An arginine just one residue in from the target's N-terminus offers a positive charge at the edge of a site otherwise built from strands, loops and a short stretch of helix. The target is a DUF3052 domain-containing protein from a freshwater metagenome, possibly a single domain of it, and the binder is a nanobody. All structures and outcomes here are computed predictions, and none comes from an experiment.

Target: MRMGFAAGELILEVGYGPDCDDVLRSEISKITGTQLIDGQTTEVVDAVILWWREGDGDLVDELMDALTYLTETGPIWVLTPKLGRDGHVDSSEIQDAAPIAGLSQTSTLALAKDWVGTRLVARKAGKR

Starting nanobody, numbered sequentially along the chain: EVQLVESGGGLVQAGGSLRLSCVASGITVEENSMAWYRQPPGNERDWVATILDEETFYADSVKGRFTVSRDNAKNTLYLQMNSLEPEDTATYYCWDDDDEIWGQGTLVTVSS

In silico complex, binder last:
């Protein structure tokens, strides 16, 4: 699995729906040995998976919400439909939103048949 | 059998430019998510750029200086590197994200 997850990690899933890729979700759970946590957790998580489509709202607000659940170093994986699919999100929208939310884009991968994953990580304090 | 063969690396002075090539066989670069990574000496492999379905994505450190592109007729992925800096010194790897295959790498050394 190219997302870098490890056994025992807790993963919050946001935006799950019928268009999502259940094979990818199963692969992640096999690696971590944990179930993906839905949006009603009070636990601090090691990573967030955000399924995001055009029309879903304000990406910056959603990234800021996700950060409240995360460890300081945990990634947010923003999963968006590929070009030509319903709900496709231009790469520029993610690139523009990430810095506003205090995040850096660290990779982009084709994670599933219809989905691109963009890995975002909080900028490290004291990186000067 | 999928194979990726990088070329175009070399020694270049700071401020210079290089274009790296990655010739693919066994896949069609047009249909796959393709990327460039780099490994600076003594460091881990870092993501540089991705191209998928005519969309391009860049690491913050190279945005505006590097351009990823492809020539589908030649089944070749390119990385145009401009305004090179000593910190760009690394072995650059072509990556086929769909098949999870690395190329052999091509060394870029940027001297001050």
């Amino acid at each position: 699995m190219r997302m870098g997850f490890a056994a025992g990690e807790l993963i919050l899933e946001v935006g799950y729906g019928p268009d999502c890729d259940d094979v990818l979700r199963s692969e992640i759970s096999k690696i971590t040995g944990t179930q993906l946590i839905d949006g009603q957790t009070t636990e601090v998580v090691d990573a967030v998976i955000l399924w995001w489509r055009e029309g879903d709202g304000d990406l910056v607000d959603e990234l800021m919400d996700a950060l409240t659940y995360l460890t300081e170093t945990g990634p947010i994986w923003v999963l968006t439909p590929k070009l030509g699919r319903d709900g496709h999100v231009d790469s520029s929208e993610i690139q523009d939103a990430a810095p506003i939310a205090g995040l850096s884009q660290t990779s982009t991968l084709a994670l599933a048949k219809d989905w691109v994953g963009t890995r975002l990580v909080a900028r490290k304090a004291g990186k000067r | 059998e999928v194979q990726l063969v990088e070329s175009g690396g070399g020694l270049v002075q700071a401020g210079g430019s290089l274009r790296l090539s990655c010739v693919a066989s066994g896949i069609t670069v047009e249909e796959n998510s393709m990327a460039w990574y780099r490994q600076p000496p003594g460091n881990e492999r870092d993501w540089v750029a991705t191209i998928l379905d005519e969309e391009t994505f860049y690491a913050d450190s190279v945005k505006g200086r590097f351009t990823v592109s492809r020539d589908n007729a030649k089944n070749t992925l390119y990385l145009q590197m401009n305004s090179l800096e000593p910190e760009d010194t690394a072995t650059y790897y072509c990556w086929d994200d769909d098949d999870e295959i690395w190329g052999q790498g091509t060394l870029v050394t940027v001297s001050s």

In the starting model, the binder's CDR3 residues Asp97 and Glu100 form salt bridges with that arginine, Arg2. Framework Trp47 lies along the target strand from Gln105 to Thr108, while CDR2 reaches from this strand to the Lys82–Asp90 loop and helical Ser91. Each round is compared with the current lead, initially the starting design. The swapped residues always belong to the binder.

Ser33Thr/Thr50Val/Phe57Gly ranks far worse than the start. In the lead, Thr50 hydrogen-bonds to the backbone of the target's Thr108, Phe57 rests against Ser91, Thr108 and Val116, and Ser33 only grazes Ala110. Valine has no hydroxyl and glycine no side chain, so two contacts are plausibly at stake, but the variant has no reliable pose and the swaps cannot be judged separately.

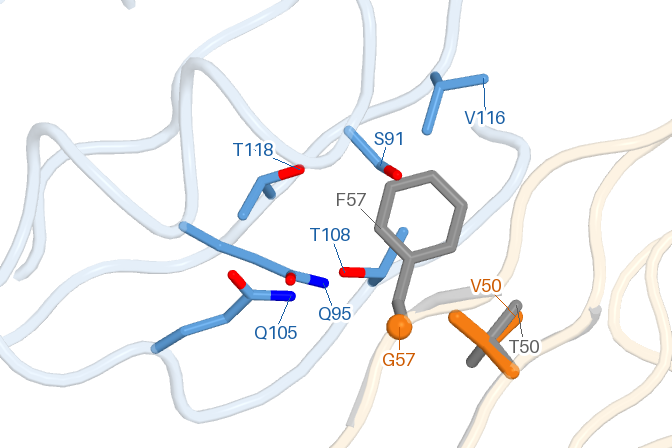
Phe57Gly and Thr50Val laid onto the earlier pose near target Ser91, Thr108 and Val116, with old side chains gray, new ones orange and target residues blue. Dashes in these pictures mark polar contacts in a single prediction; the text follows the consensus of the predictions, so the two can differ.

With Thr50Val/Leu52Trp/Ala59Gln, predicted binding is much weaker. Thr50 again gives up its hydroxyl, a bulky indole replaces the leucine that touches the target's Lys82, and Ala59, at the fringe near Gln105, grows longer. No dependable complex emerges to show which matters most.

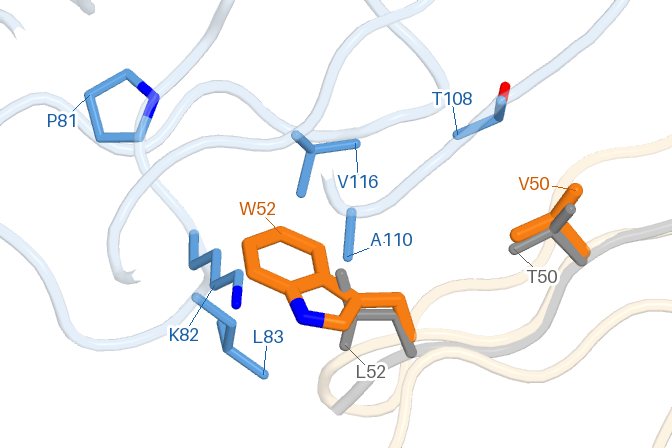
Leu52Trp and Thr50Val superimposed on the earlier pose, with target Lys82, Thr108 and Val116.

Phe57Ser on its own ranks lower. Serine makes a hydrogen bond to the target's Thr108 but loses the ring's packing against Ser91, Thr108 and Val116, and the binder's Trp47 loses its own contact with Thr108. One polar bond apparently cannot replace a broad nonpolar surface.

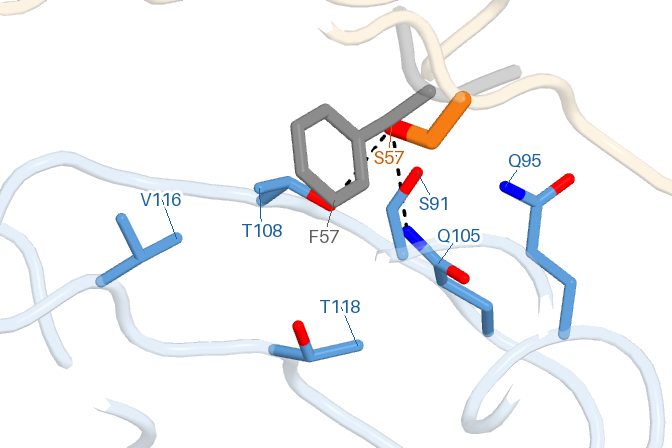
Phe57Ser beside target Ser91, Thr108 and Val116.

Phe57His also underperforms in silico. The imidazole still meets the target's Ser91 and Thr108 but no longer reaches Val116, and Trp47 again parts from Thr108. A smaller, more polar ring seems to cover this patch less well.

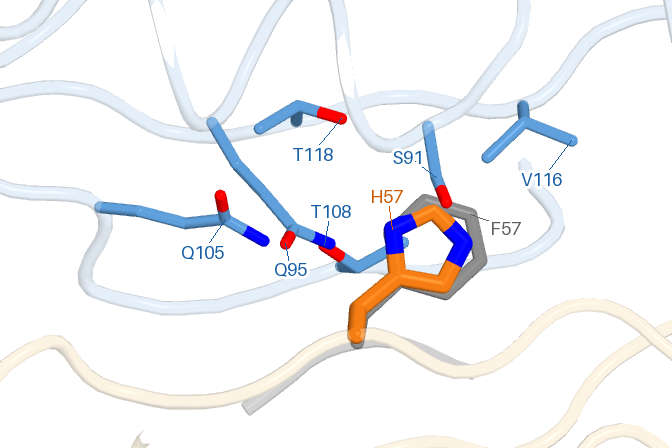
Phe57His with target Ser91, Thr108 and Val116.

Leu52Ile is predicted to bind better and becomes the current lead. Leucine touches only the target's Lys82, whereas isoleucine keeps that contact and adds Leu109, Ala110 and Val116. The two are isomers, so the gain probably comes from shape, with branching nearer the backbone fitting this nonpolar patch. The binder's Asp53 loses its contact with Leu83, evidently an affordable cost.

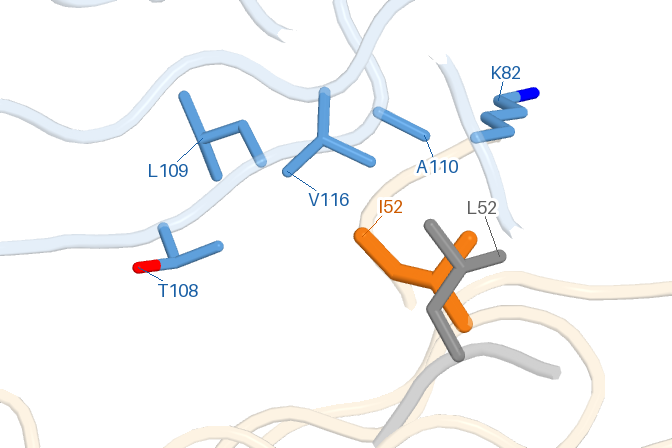
Leu52Ile among target Lys82, Leu109, Ala110 and Val116.

Ile52Trp/Glu55Thr/Thr56Glu ranks far below the new lead. Besides replacing the isoleucine, it shortens Glu55, which hydrogen-bonds to the target's His88 and the backbone of Ser91. Thr56 bonds to Ser91 through its main chain, which glutamate could in principle do too. The variant cannot be placed with confidence, leaving the cause open.

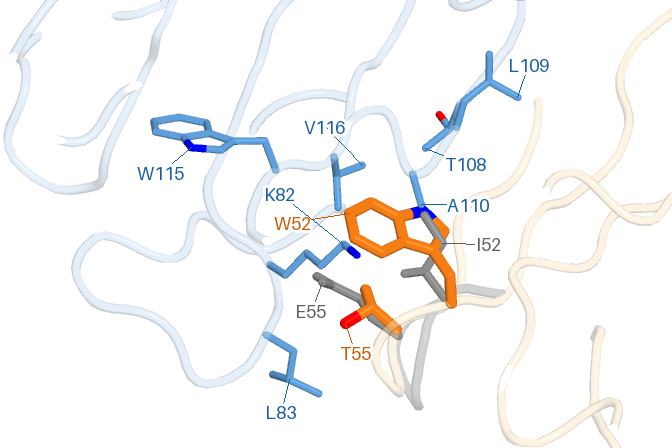
Ile52Trp and Glu55Thr laid onto the earlier pose, with target Lys82, Leu83, Leu109 and Val116.

Glu55His alone makes predicted binding much weaker, and no convincing pose remains. Glutamate sits near the target's Asp90, so removing its charge might look helpful. However, it also leans on Leu83 and bonds to His88 and the Ser91 backbone, an arrangement that a stiffer, mostly neutral ring probably cannot reproduce.

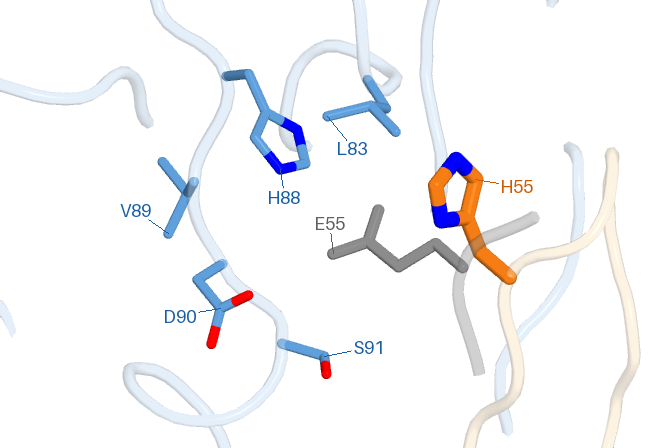
Glu55His near target Leu83, His88, Asp90 and Ser91.

Thr28Ile/Met34Leu/Asp98Glu outperforms the lead in silico, and all three swaps are carried forward with Ile52. None of these positions, two in CDR1 and one in CDR3, touches the target consistently before or after. Their contacts do not explain the gain. An effect on loop shape is possible, but no single swap can take the credit.

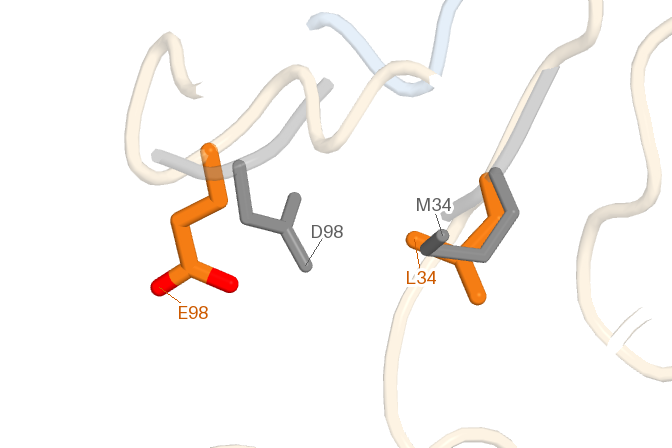
Asp98Glu and Met34Leu, with no target residue close enough to be drawn.

Asp97Leu ranks far worse. Aspartate forms a salt bridge with the target's Arg2 and touches Leu109. Leucine keeps the Leu109 contact but holds Arg2 only through a backbone hydrogen bond. The binder's Glu100, which lacks a salt bridge to Arg2 in the current lead, now forms one without rescuing the design, suggesting that the position of the negative charge matters.

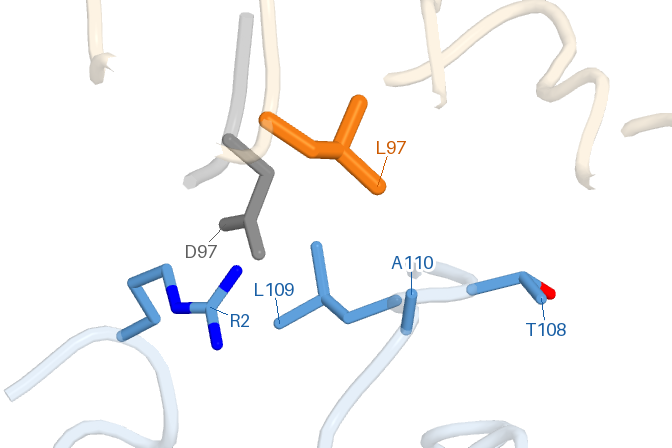
Asp97Leu beside target Arg2 and Leu109.

Glu55Ser is predicted to bind worse. The short serine just brushes the target's Leu83, giving up the hydrogen bonds and packing at His88 and Ser91. As with histidine, relief from the like charge of Asp90 appears to be worth less than the contacts glutamate makes.

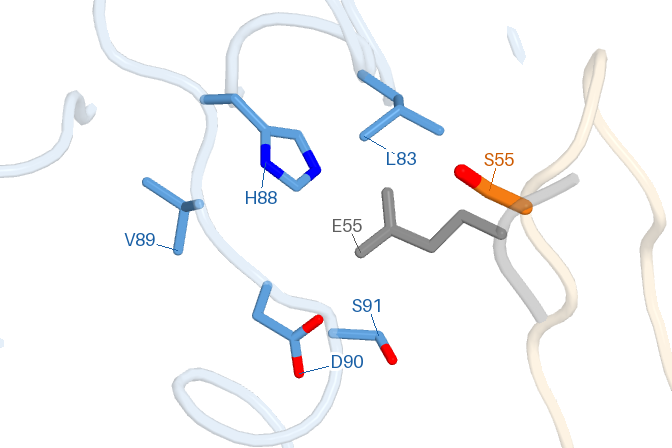
Glu55Ser with target Leu83, His88, Asp90 and Ser91.

Ser33Thr/Asp53Ser/Asp97Leu underperforms by a wide margin in silico. Two salt bridges disappear: Asp53 pairs with the target's Arg85 in the lead, while serine merely skims Leu83, and Leu97 lies against Arg2 with no charge to offer. Position 33 stays marginal at Ala110, and Thr50 loses its packing against Thr108. Asp97Leu is already very costly alone, so the share due to Asp53Ser is unknown.

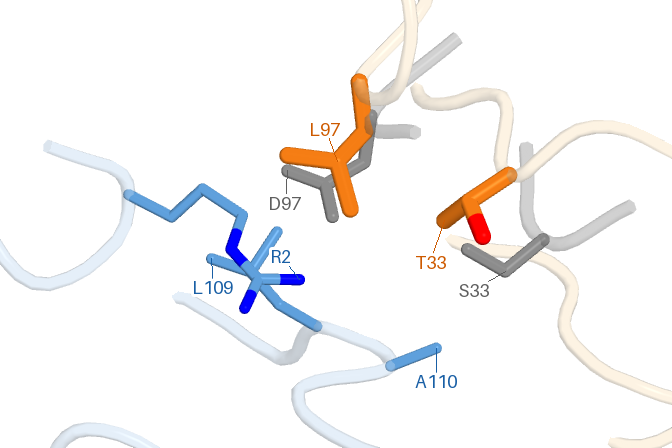
Asp97Leu and Ser33Thr near target Arg2, Leu109 and Ala110.

For Asp53Phe/Phe57Ser/Tyr58Ser, the ranking is far lower. Phe53 trades the salt bridge with the target's Arg85 for contact with Lys82, Ser57 again trades packing for a hydrogen bond to Thr108, and position 58 remains peripheral. The losses spread to the binder's Trp47 at Thr108, Ile52 at Lys82 and Glu55 at the Ser91 backbone. A new backbone bond from Asp97 to Arg2 does not offset what looks like a general loosening around CDR2.

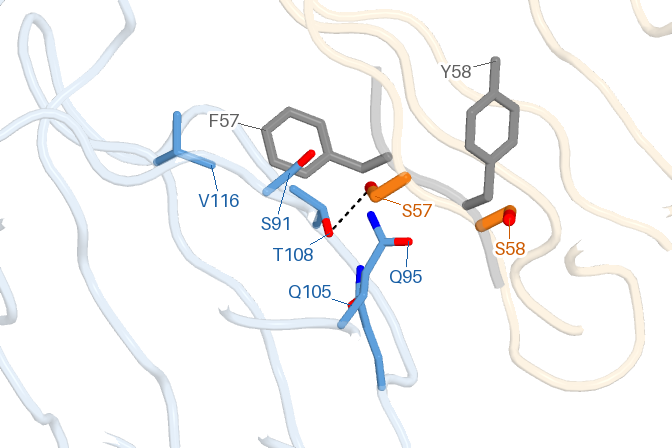
Phe57Ser and Tyr58Ser with target Ser91, Gln95, Gln105 and Thr108.

Thr50Arg is predicted to bind far worse, with no trustworthy pose. Threonine both sits against the target's Thr108 and hydrogen-bonds to its backbone. Such a close approach to a strand probably leaves little room for a long, charged side chain.

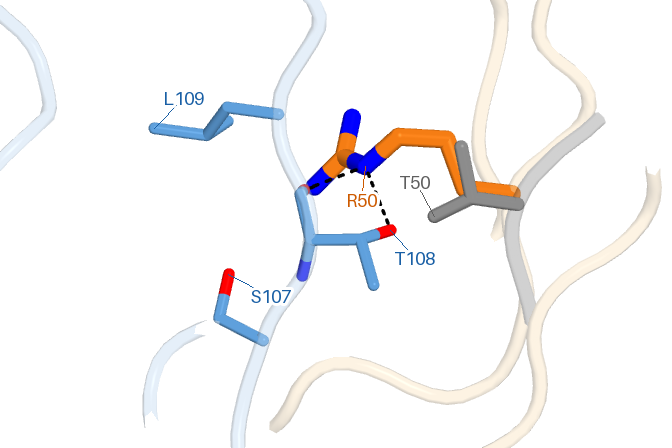
Thr50Arg beside target Ser107, Thr108 and Leu109.

Predicted binding is also much weaker for Thr50Ile/Phe57Asp/Asp97Ser. These swaps remove the hydroxyl facing the target's Thr108, put a charge where the ring meets Val116, and take away the carboxylate paired with Arg2. Any of them could contribute, and the model settles on no clear complex.

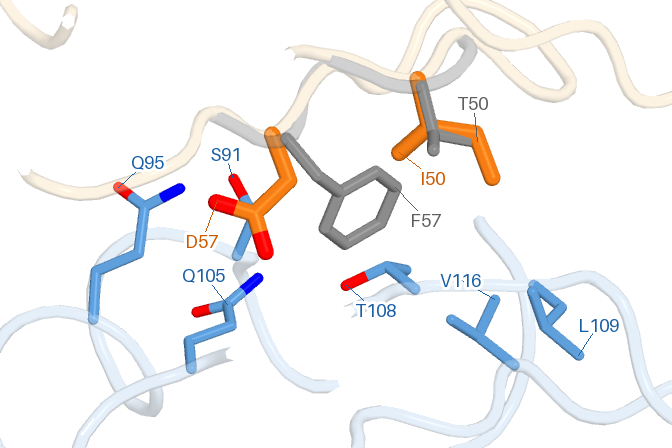
Phe57Asp and Thr50Ile superimposed on the earlier pose, with target Ser91, Thr108 and Val116.

Thr50Lys/Ile52Val/Tyr58Leu ranks far lower. Lysine brings length and charge to the spot by the target's Thr108, much as arginine does. Valine keeps isoleucine's branching with one carbon fewer, and Tyr58 has only glancing contact with Gln95 and Gln105 to lose. Without a reliable pose or separate variants, the round cannot show whether valine alone is tolerated.

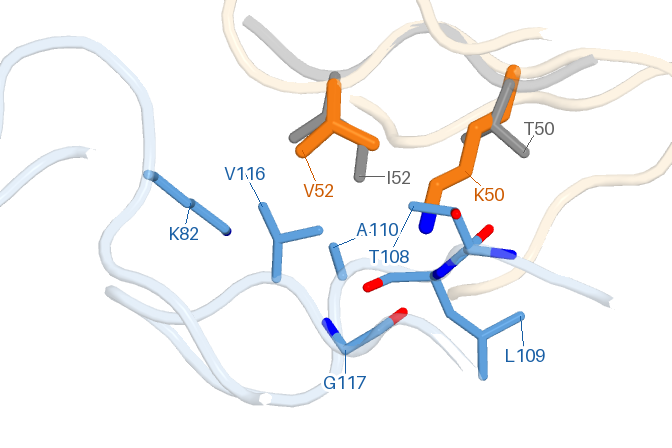
Ile52Val and Thr50Lys laid onto the earlier pose near target Lys82, Thr108, Leu109 and Val116.

Ile52Glu falls far behind the lead in silico and yields no credible pose. The target's Lys82 might seem to invite an acid, but isoleucine's other neighbors are Leu109, Ala110 and Val116. Placing a carboxylate among them likely costs both nonpolar contact and favorable hydration.

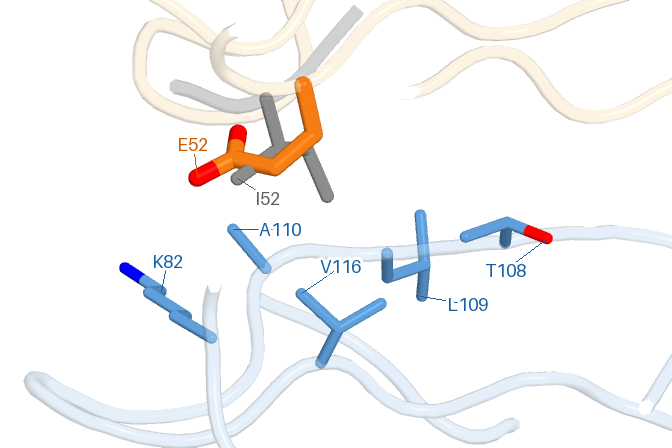
Ile52Glu among target Lys82, Leu109, Ala110 and Val116.

Phe57Ile ranks worse. Isoleucine retains only the target's Ser91 among the ring's three partners. Elsewhere in the binder, Trp47 loses Thr108, Ile52 loses Lys82, and Glu55 gains a hydrogen bond to Ser91 while losing the one to His88. Together with serine and histidine, this suggests that position 57 needs a large, flat surface as well as hydrophobicity.

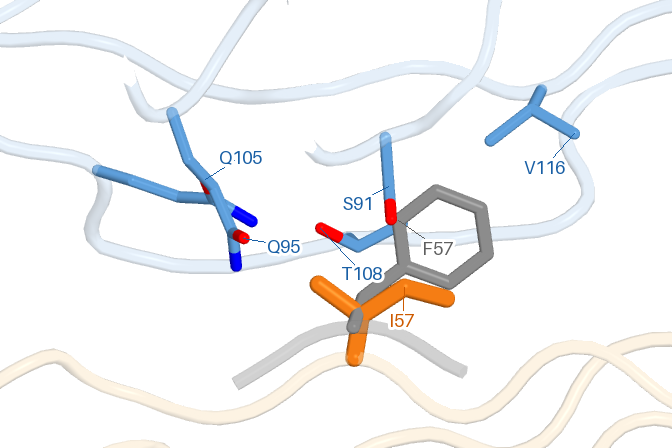
Phe57Ile with target Ser91, Thr108 and Val116.

Thr50Tyr/Ile52Phe/Thr56Gln is predicted to bind much worse. Two aromatic rings replace compact, branched side chains facing the target's Thr108–Ala110 stretch, and the residue whose backbone bonds to Ser91 changes too. Crowding is a reasonable guess, though there is no dependable pose to confirm it.

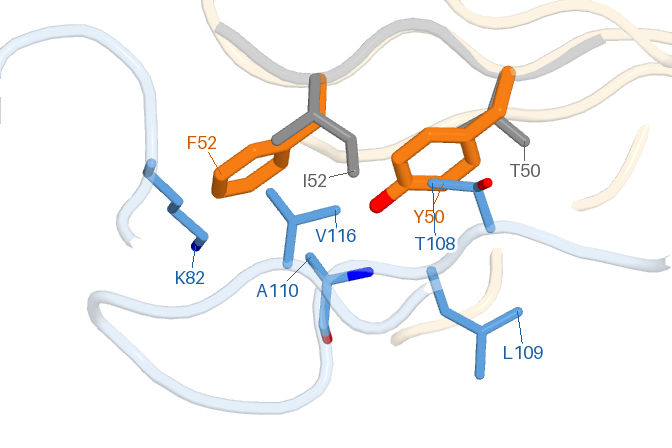
Ile52Phe and Thr50Tyr superimposed on the earlier pose, with target Lys82, Thr108, Ala110 and Val116.

Ser33Ala/Ile52Leu/Phe57Asp ranks far worse and cannot be positioned reliably. It trims a marginal contact with the target's Ala110, restores the leucine that earlier reached only Lys82, and replaces the ring over Thr108 and Val116 with an acid. The latter two swaps plausibly weaken neighboring parts of the same nonpolar contact.

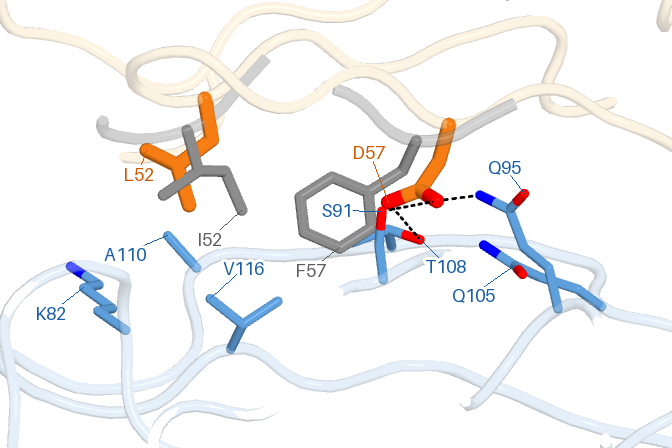
Phe57Asp and Ile52Leu near target Lys82, Ser91, Thr108 and Val116.

The best design overall is Thr28Ile/Met34Leu/Leu52Ile/Asp98Glu. It ranks far better than the start, and its predicted interface is moderately confident.

Final nanobody: EVQLVESGGGLVQAGGSLRLSCVASGIIVEENSLAWYRQPPGNERDWVATIIDEETFYADSVKGRFTVSRDNAKNTLYLQMNSLEPEDTATYYCWDDEDEIWGQGTLVTVSS

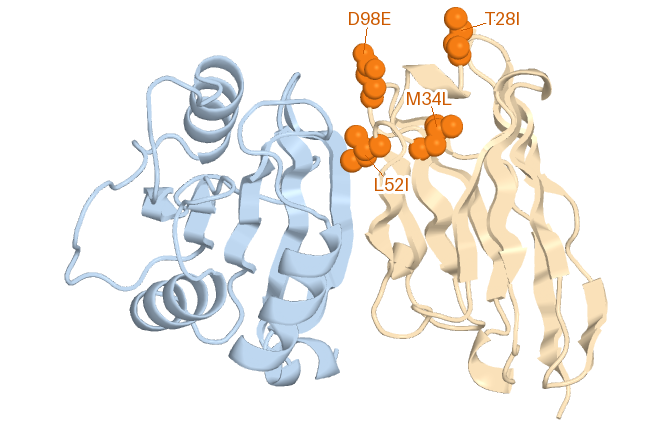
The whole final complex, with the target pale blue, the binder pale orange and side chains that differ from the start as orange spheres.

The predictions favor a binder that covers the target's strands with closely fitted side chains. Position 52 does best with isoleucine against Lys82, Leu109, Ala110 and Val116, and position 57 with phenylalanine across Ser91, Thr108 and Val116. Position 50 appears to suit a compact residue with a hydroxyl for the Thr108 backbone, although only arginine is tested alone there. Trp47 lines Gln105–Thr108 and is never varied.

Around this core, the predictions favor acids with the right reach: Asp97 for the target's Arg2, and Glu55 for His88 and the Ser91 backbone despite nearby Asp90. Asp53 pairs with Arg85 and the Thr56 backbone with Ser91, though neither is tested separately. Ile28, Leu34 and Glu98 are worth keeping as a set. The swaps to avoid are those that put a charge at 50 or 52, shrink the ring at 57, or remove the carboxylate at 55 or 97.